User: The target is a YtzH-like protein from Sporolactobacillaceae.

Target sequence: MSLTANDRLNLIKDILRTHHLDGAASSSEYQQLYRTAQTLINDSNEQVTNANETLQAISDYSAKGMSLSGYDDHITENKDNLNSWLQTLNHNHPSKGWFAQRL

Starting nanobody, numbered sequentially: QVQLQESGGGLVQAGGSLRLSCAASGSIGSMDIMGWYRQAPGKQRELVAHSLRDGKAYYADSVKGRFTISRDNAKNTVYLQMNSLKPEDTAVYYCNAIKFINDFDDDDYWGQGTQVTVSS

Predicted starting complex, target first:
Amino acid sequence: MSLTANDRLNLIKDILRTHHLDGAASSSEYQQLYRTAQTLINDSNEQVTNANETLQAISDYSAKGMSLSGYDDHITENKDNLNSWLQTLNHNHPSKGWFAQRL
Amino acid sequence: QVQLQESGGGLVQAGGSLRLSCAASGSIGSMDIMGWYRQAPGKQRELVAHSLRDGKAYYADSVKGRFTISRDNAKNTVYLQMNSLKPEDTAVYYCNAIKFINDFDDDDYWGQGTQVTVSS
Repeated sequence: MSLTANDRLNLIKDILRTHHLDGAASSSEYQQLYRTAQTLINDSNEQVTNANETLQAISDYSAKGMSLSGYDDHITENKDNLNSWLQTLNHNHPSKGWFAQRL
Repeated sequence: QVQLQESGGGLVQAGGSLRLSCAASGSIGSMDIMGWYRQAPGKQRELVAHSLRDGKAYYADSVKGRFTISRDNAKNTVYLQMNSLKPEDTAVYYCNAIKFINDFDDDDYWGQGTQVTVSS
């Protein structure tokens, strides 16, 4: 693993913003979303408190996106979800005490 | 190296059933995604179904309600139960497996394919 939990959150947010703004997505973007969300969900050493339900929803969104042709309907159907997920991730960070414990 | 071995294809009458199996050998650990694609002559290969590590499944609209994907992580094996088969389901069916390597890379494996022919 080469990214931190915060890097992974930023990667997820960047992809979600692109989907929301452009209204289009590639299979590789969905696969990246799915991989990154699953890594955060399963990472026992770094936890994203209050975001696990949102990360699971993003994982489900991306897994379905990988299986579809006609990406416009999937993004359109999830437009409100994309906004809600971004708001949740913007208010949640990897444990703040984690940084203090490293010192 | 990883090899995918498909089985279960064949000739069947419309309305019939087949069960495909695909075992992945030579892998360290289970696959992150396993699934089935199909390709009819002169057509592009299309996704039939994915099965995620946790067993959640996603299907192409054309097979929903008729096909069921399942997997056995301990055996690195994926199955496709195909019911209510139609002539339109005639294709070569390919097993696919994906293993995540790091934050940016994955390995993508394919079987040789198994022929499914549905006669009217």

All structures and outcomes here are computed predictions, with no experiments behind them.

The first step is L52->A in the binder's CDR2, where the leucine packs against target Y34 and A63. What happens?

Expert: The change is expected to hurt. Alanine only grazes Y34, and binder H50 loses target M66, although binder Y58 picks up target D60. The short side chain probably leaves this patch underfilled.

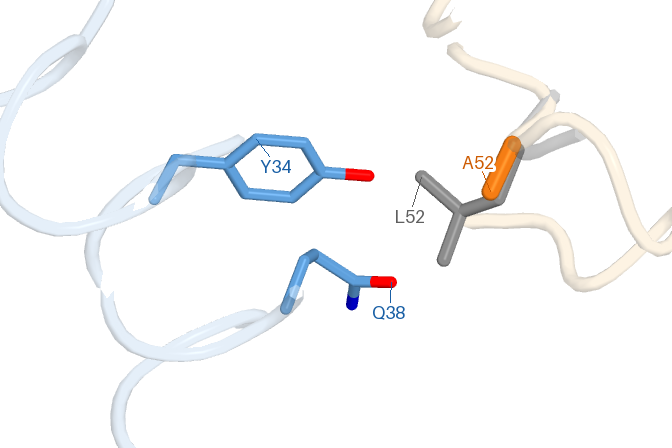
L52->A near target Y34 and Q38, with the old side chain gray, the new one orange and target residues blue. Dashes in these pictures mark polar contacts in a single prediction; a bond that most other predictions lack is treated as absent in the text.

User: What about D105->G in CDR3? The aspartate only brushes target R35.

Expert: That is a predicted loss. Glycine also brushes R35, and binder N102 gains a backbone hydrogen bond to it, but binder L52 loses target A63 and binder D103 loses its bond to target Q32. Glycine may loosen the loop.

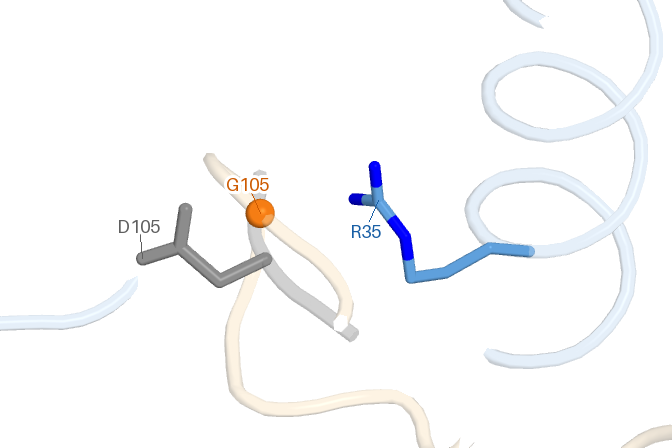
D105->G beside target R35.

User: Binder N102, also in CDR3, hardly touches target R35. How does N102->I fare?

Expert: It is a far poorer predicted binder, with no reliable pose. Such a faint contact doesn't explain that; asparagine may support the loop's shape.

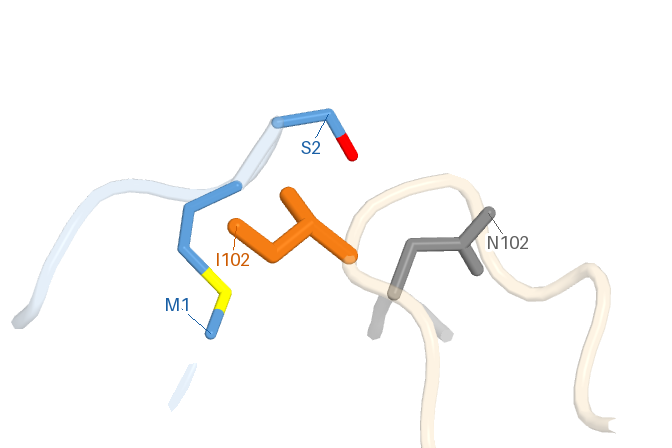
N102->I overlaid on the parent pose, near target M1 and S2.

User: In CDR3, F104 rests against target L3. What does F104->L do?

Expert: It is expected to hurt badly, and the binder has no dependable placement. Leucine is still hydrophobic, so the ring's size or flat shape probably matters.

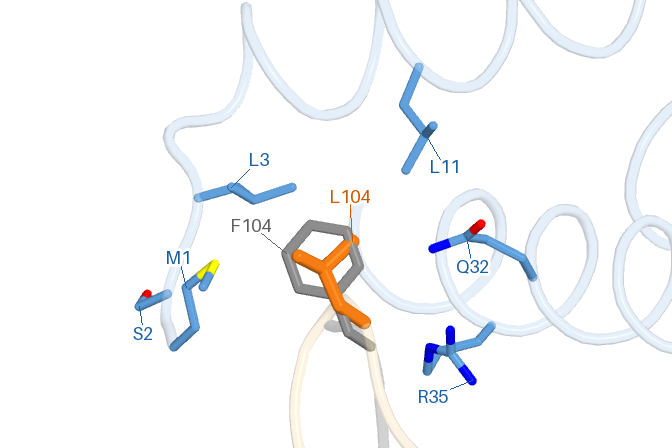
F104->L with target L3, L11 and Q32.

User: Next is D103->G. This CDR3 aspartate forms a salt bridge with target R8, packs against target L3 and hydrogen-bonds to its backbone. Its own backbone bonds to target Q32 and R35.

Expert: The predicted loss is large, leaving no trustworthy pose. Glycine removes the carboxylate that likely anchors the loop near the target's N-terminus.

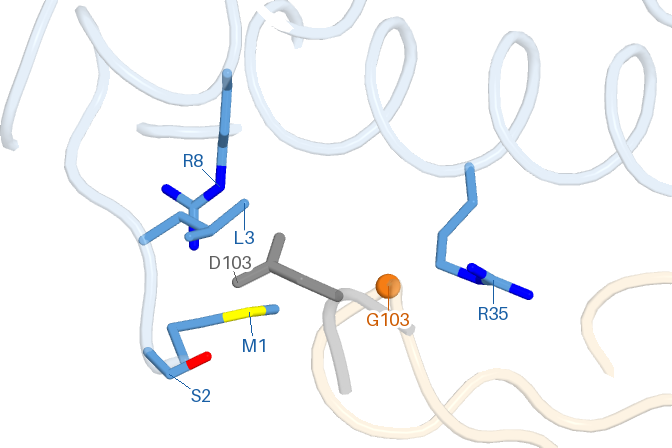
D103->G overlaid on the parent pose, with target L3, R8 and R35.

User: And L52->Y, replacing the leucine that lies against target Y34 and A63?

Expert: This is expected to be a stronger binder and becomes the parent sequence. Tyrosine keeps both contacts, reaches target M66 and hydrogen-bonds to the backbone of A63. Binder H50 gains a bond to target S67, and binder K56 packs against target D60, though binder D54 now sits near that like charge. The ring probably fills the patch better while its hydroxyl finds a partner.

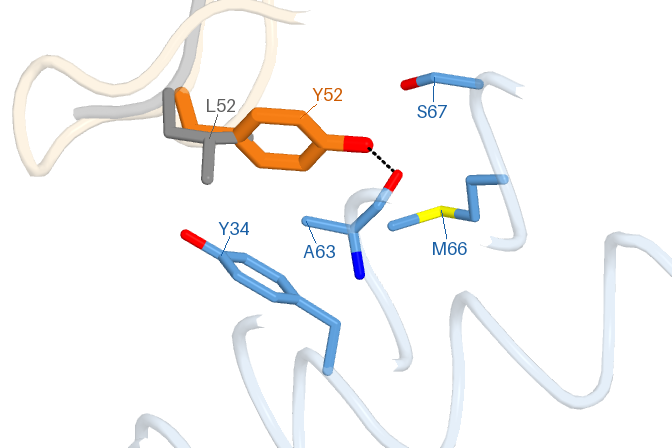
L52->Y among target Y34, A63, M66 and S67.

User: How about D103->F, at the aspartate that engages target L3, R8, Q32 and R35?

Expert: A much weaker binder is expected, and no convincing pose emerges. Phenylalanine cannot pair with R8 or hydrogen-bond through its side chain, and bulk seems no substitute.

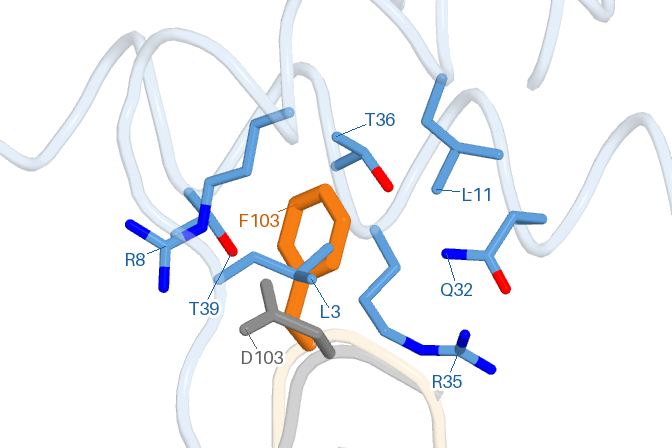
D103->F overlaid on the parent pose, with target L3, R8, Q32 and R35.

User: F100 in CDR3 packs against target Y34 and R35. What comes of F100->E?

Expert: A large predicted loss, with the binder's position left uncertain. Glutamate could in principle pair with R35, but this spot seems to need a nonpolar ring.

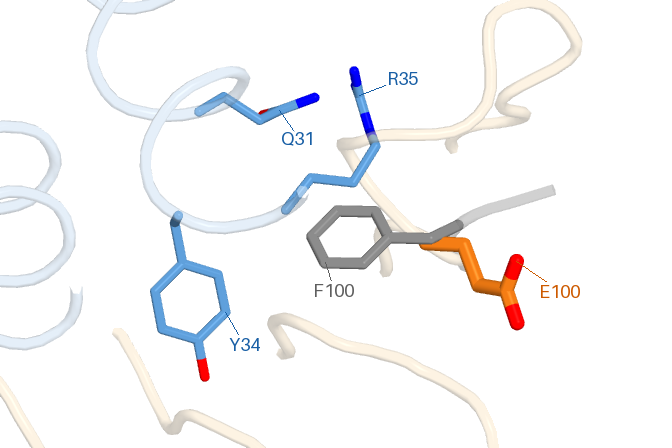
F100->E overlaid on the parent pose, with target Q31, Y34 and R35.

User: D106 in CDR3 hydrogen-bonds to target Q31 and forms a salt bridge with target R35. What about D106->E?

Expert: It is expected to help, and joins the parent sequence. Glutamate keeps both interactions, while binder D105 gains a backbone bond to R35. The extra length may let the loop settle more comfortably.

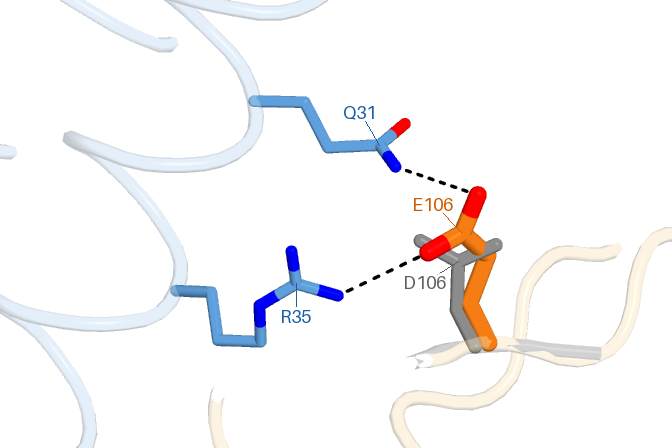
D106->E with target Q31 and R35.

User: What does R53->S do in CDR2, where arginine just grazes target Y34?

Expert: The prediction is essentially unchanged, so the parent sequence stays. Serine also grazes Y34. Binder H50 regains target M66, while binder Y52 loses a hydrogen bond it has to target S67 in the parent. The arginine appears to contribute little.

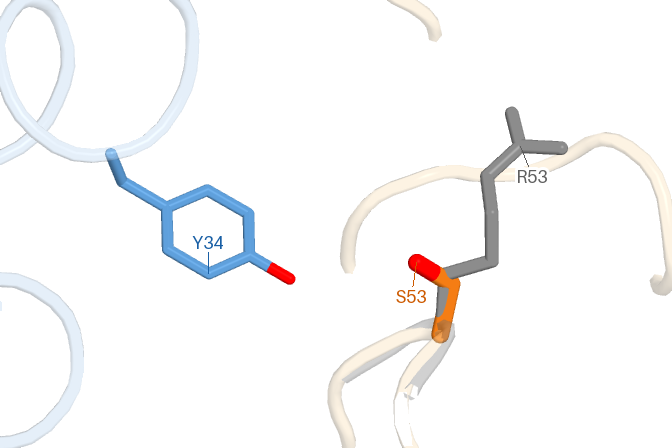
R53->S beside target Y34.

User: Now N102->V, with the asparagine lightly touching target M1 and R35?

Expert: This is expected to hurt severely, and no pose is credible. Like isoleucine, valine branches close to the backbone and may distort the loop, though the contacts can't establish that.

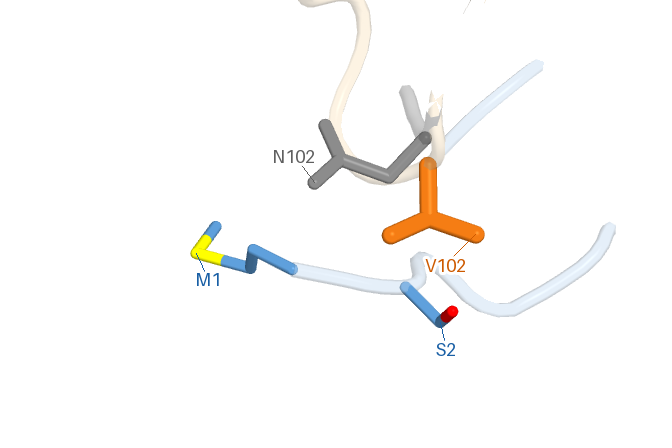
N102->V overlaid on the parent pose, near target M1 and S2.

User: The next step combines M31->F, R53->S, D54->N and D107->Y. M31 in CDR1 and D107 in CDR3 have no lasting target contact. In CDR2, R53 grazes target Y34 and D54 lies near target D60.

Expert: Together they give a better predicted binder, the new parent sequence. Binder S53 hydrogen-bonds to Y34 through side chain and backbone. Binder N54 packs against Y34, bonds to it through its backbone, and hydrogen-bonds to target S59 and D60. Binder F31 and Y107 make no lasting contact, and D105 loses its bond to target R35.

Trading charge repulsion for hydrogen bonds is a plausible reason, but no single change can take the credit, and R53->S alone is neutral.

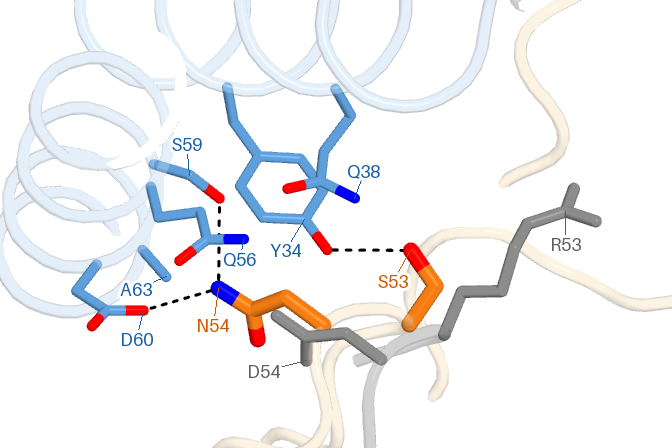
D54->N and R53->S with target Y34, S59 and D60.

User: Binder F104 now packs against target L3, L11 and Q32. How does F104->K fare?

Expert: It is expected to be a much weaker binder, without a settled pose. A flexible, charged chain probably makes a poor replacement for a ring between leucines.

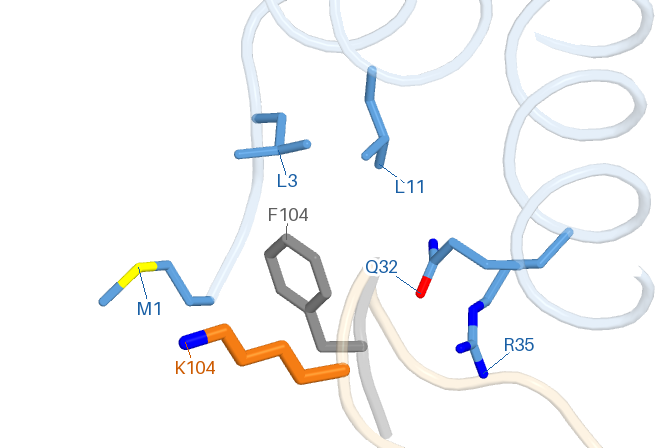
F104->K overlaid on the parent pose, with target L3, L11 and Q32.

User: And D103->Y? The aspartate keeps its contacts with target L3, R8, Q32 and R35, and now bonds backbone to backbone with target M1.

Expert: The predicted loss is again large, with no reliable placement. Together with glycine and phenylalanine, this suggests a need for a compact, negative side chain facing R8.

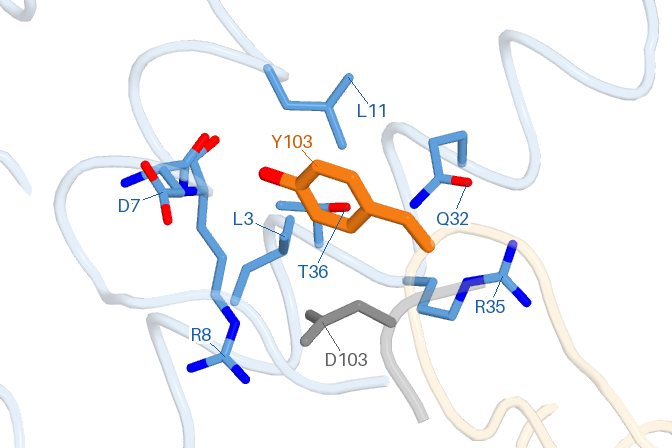
D103->Y overlaid on the parent pose, with target L3, R8 and R35.

User: H50 in CDR2 hydrogen-bonds to target S67. What happens with H50->K?

Expert: The result is a far poorer predicted binder whose pose is uncertain. Lysine can donate hydrogen bonds, but its length and charge may not suit the uncharged surface around S67.

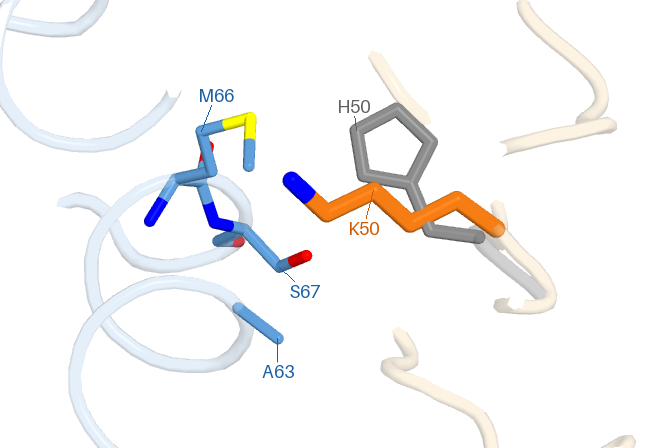
H50->K overlaid on the parent pose, with target A63, M66 and S67.

User: What about E106->W, where glutamate bonds to target Q31 and pairs with target R35?

Expert: That is expected to hurt greatly, leaving no dependable pose. Both aspartate and glutamate are accommodated here, so losing the charge is a likely cause, perhaps compounded by tryptophan's bulk.

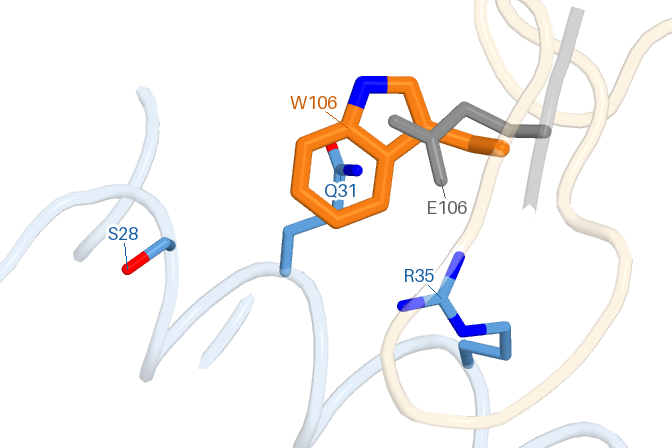
E106->W overlaid on the parent pose, with target Q31 and R35.

User: Binder F100 lies against target Q31, Y34 and R35. What does F100->Y do?

Expert: It brings a large predicted loss, and no convincing pose. Only a hydroxyl is added, so the site may be too snug for it or, as glutamate also suggests, unsuited to polar groups.

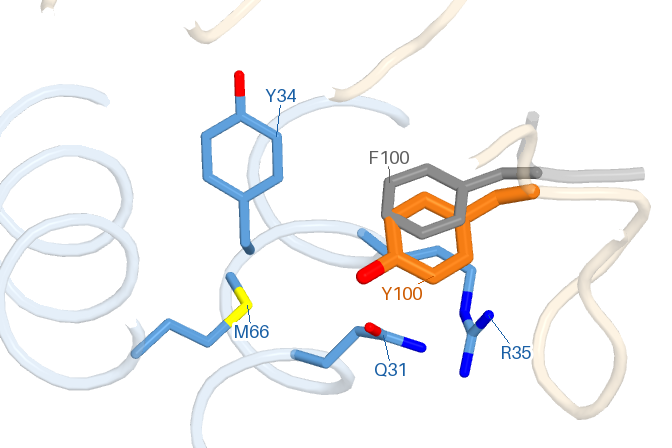
F100->Y overlaid on the parent pose, with target Q31, Y34, R35 and M66.

User: How about N102->G, removing the side chain that brushes target M1 and R35?

Expert: A far weaker binder is expected. The pose shifts, with glycine just touching R35. Binder D105 gains a backbone bond to R35, but binder K56 loses its salt bridge to target D60, F104 loses target L11, and E106 its bond to target Q31. With both branched residues and glycine faring poorly, asparagine probably helps shape the loop.

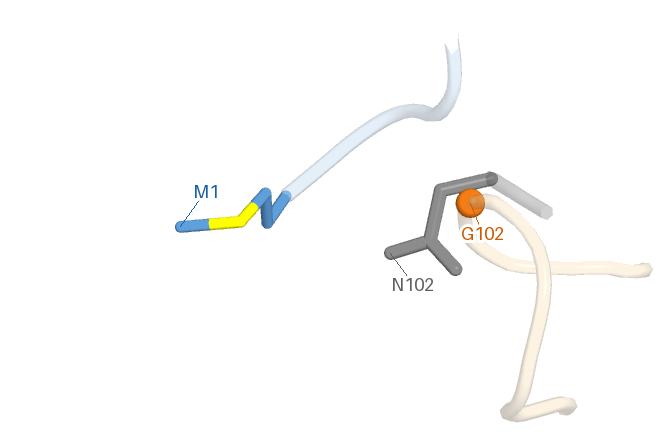
N102->G near target M1.

User: Consider Y52->L, K56->Y, N102->D and F104->I together. Binder Y52 contacts target Y34, A63, M66 and S67, and K56 pairs with target D60. N102 brushes target M1 and R35, while F104 packs against target L3, L11 and Q32.

Expert: The combination is a much poorer predicted binder. Binder L52 keeps the packing but loses the hydrogen bonds. Y56 gives up the salt bridge and lies against target A63 and K64, which binder Y58 loses. D102 packs against target M1 and bonds to its backbone, I104 packs only against M1, and D105 gains a backbone bond to R35. The lost contacts likely outweigh the new ones, but the blame can't be assigned to one change.

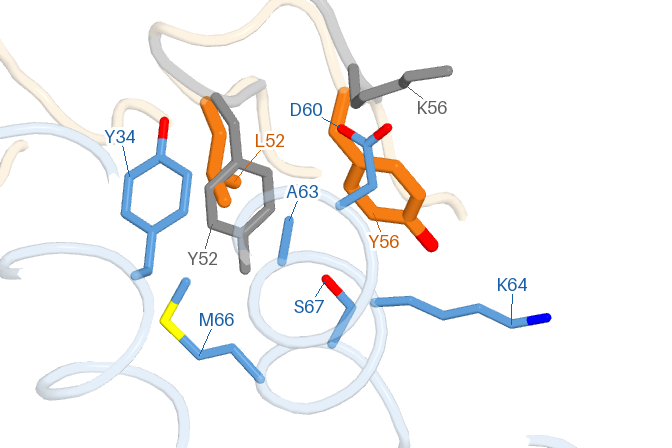
Y52->L and K56->Y with target Y34, D60, A63, K64, M66 and S67.

User: Which design is best overall?

Expert: The one carrying M31->F, L52->Y, R53->S, D54->N, D106->E and D107->Y. It has a confidently modelled interface and is expected to be a much stronger binder than the start.

Final sequence: QVQLQESGGGLVQAGGSLRLSCAASGSIGSFDIMGWYRQAPGKQRELVAHSYSNGKAYYADSVKGRFTISRDNAKNTVYLQMNSLKPEDTAVYYCNAIKFINDFDEYDYWGQGTQVTVSS

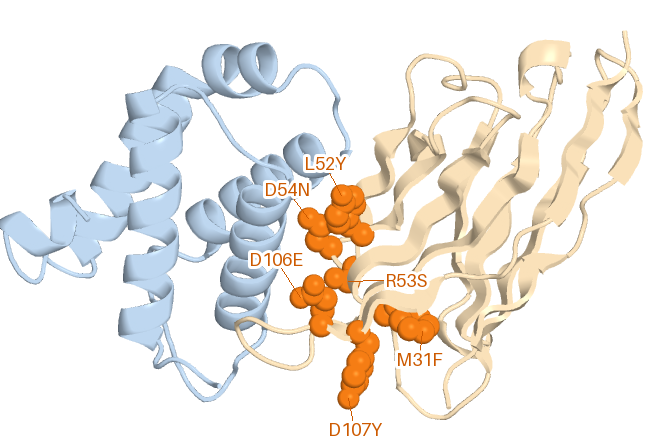
The final complex, with the target pale blue, the binder pale orange and side chains that differ from the start as orange spheres.

User: What does this target want from a binder?

Expert: In CDR3, the predictions favor acidic side chains facing the target's arginines: binder D103 for R8, and E106, preferred over aspartate, for R35 and Q31. They also favor phenylalanine at binder 100, against target Q31, Y34 and R35, and at 104, against target L3, L11 and Q32. Binder N102 and D105 are worth keeping despite their sparse contacts.

In CDR2, they favor tyrosine at 52 across target Y34, A63 and M66, and histidine at 50 for target S67. Neutral, polar S53 and N54 suit target Y34, S59 and D60, though their support comes from a combined step. Binder K56 pairs with target D60, while binder I33, L47 and Y58 pack along the target's stretch from A63 to S67.

The predictions argue against removing the acids at binder 103 and 106, replacing either phenylalanine even with a close relative, putting glycine at 102 or 105 or a branched hydrophobic residue at 102, shrinking 52, or placing lysine at 50.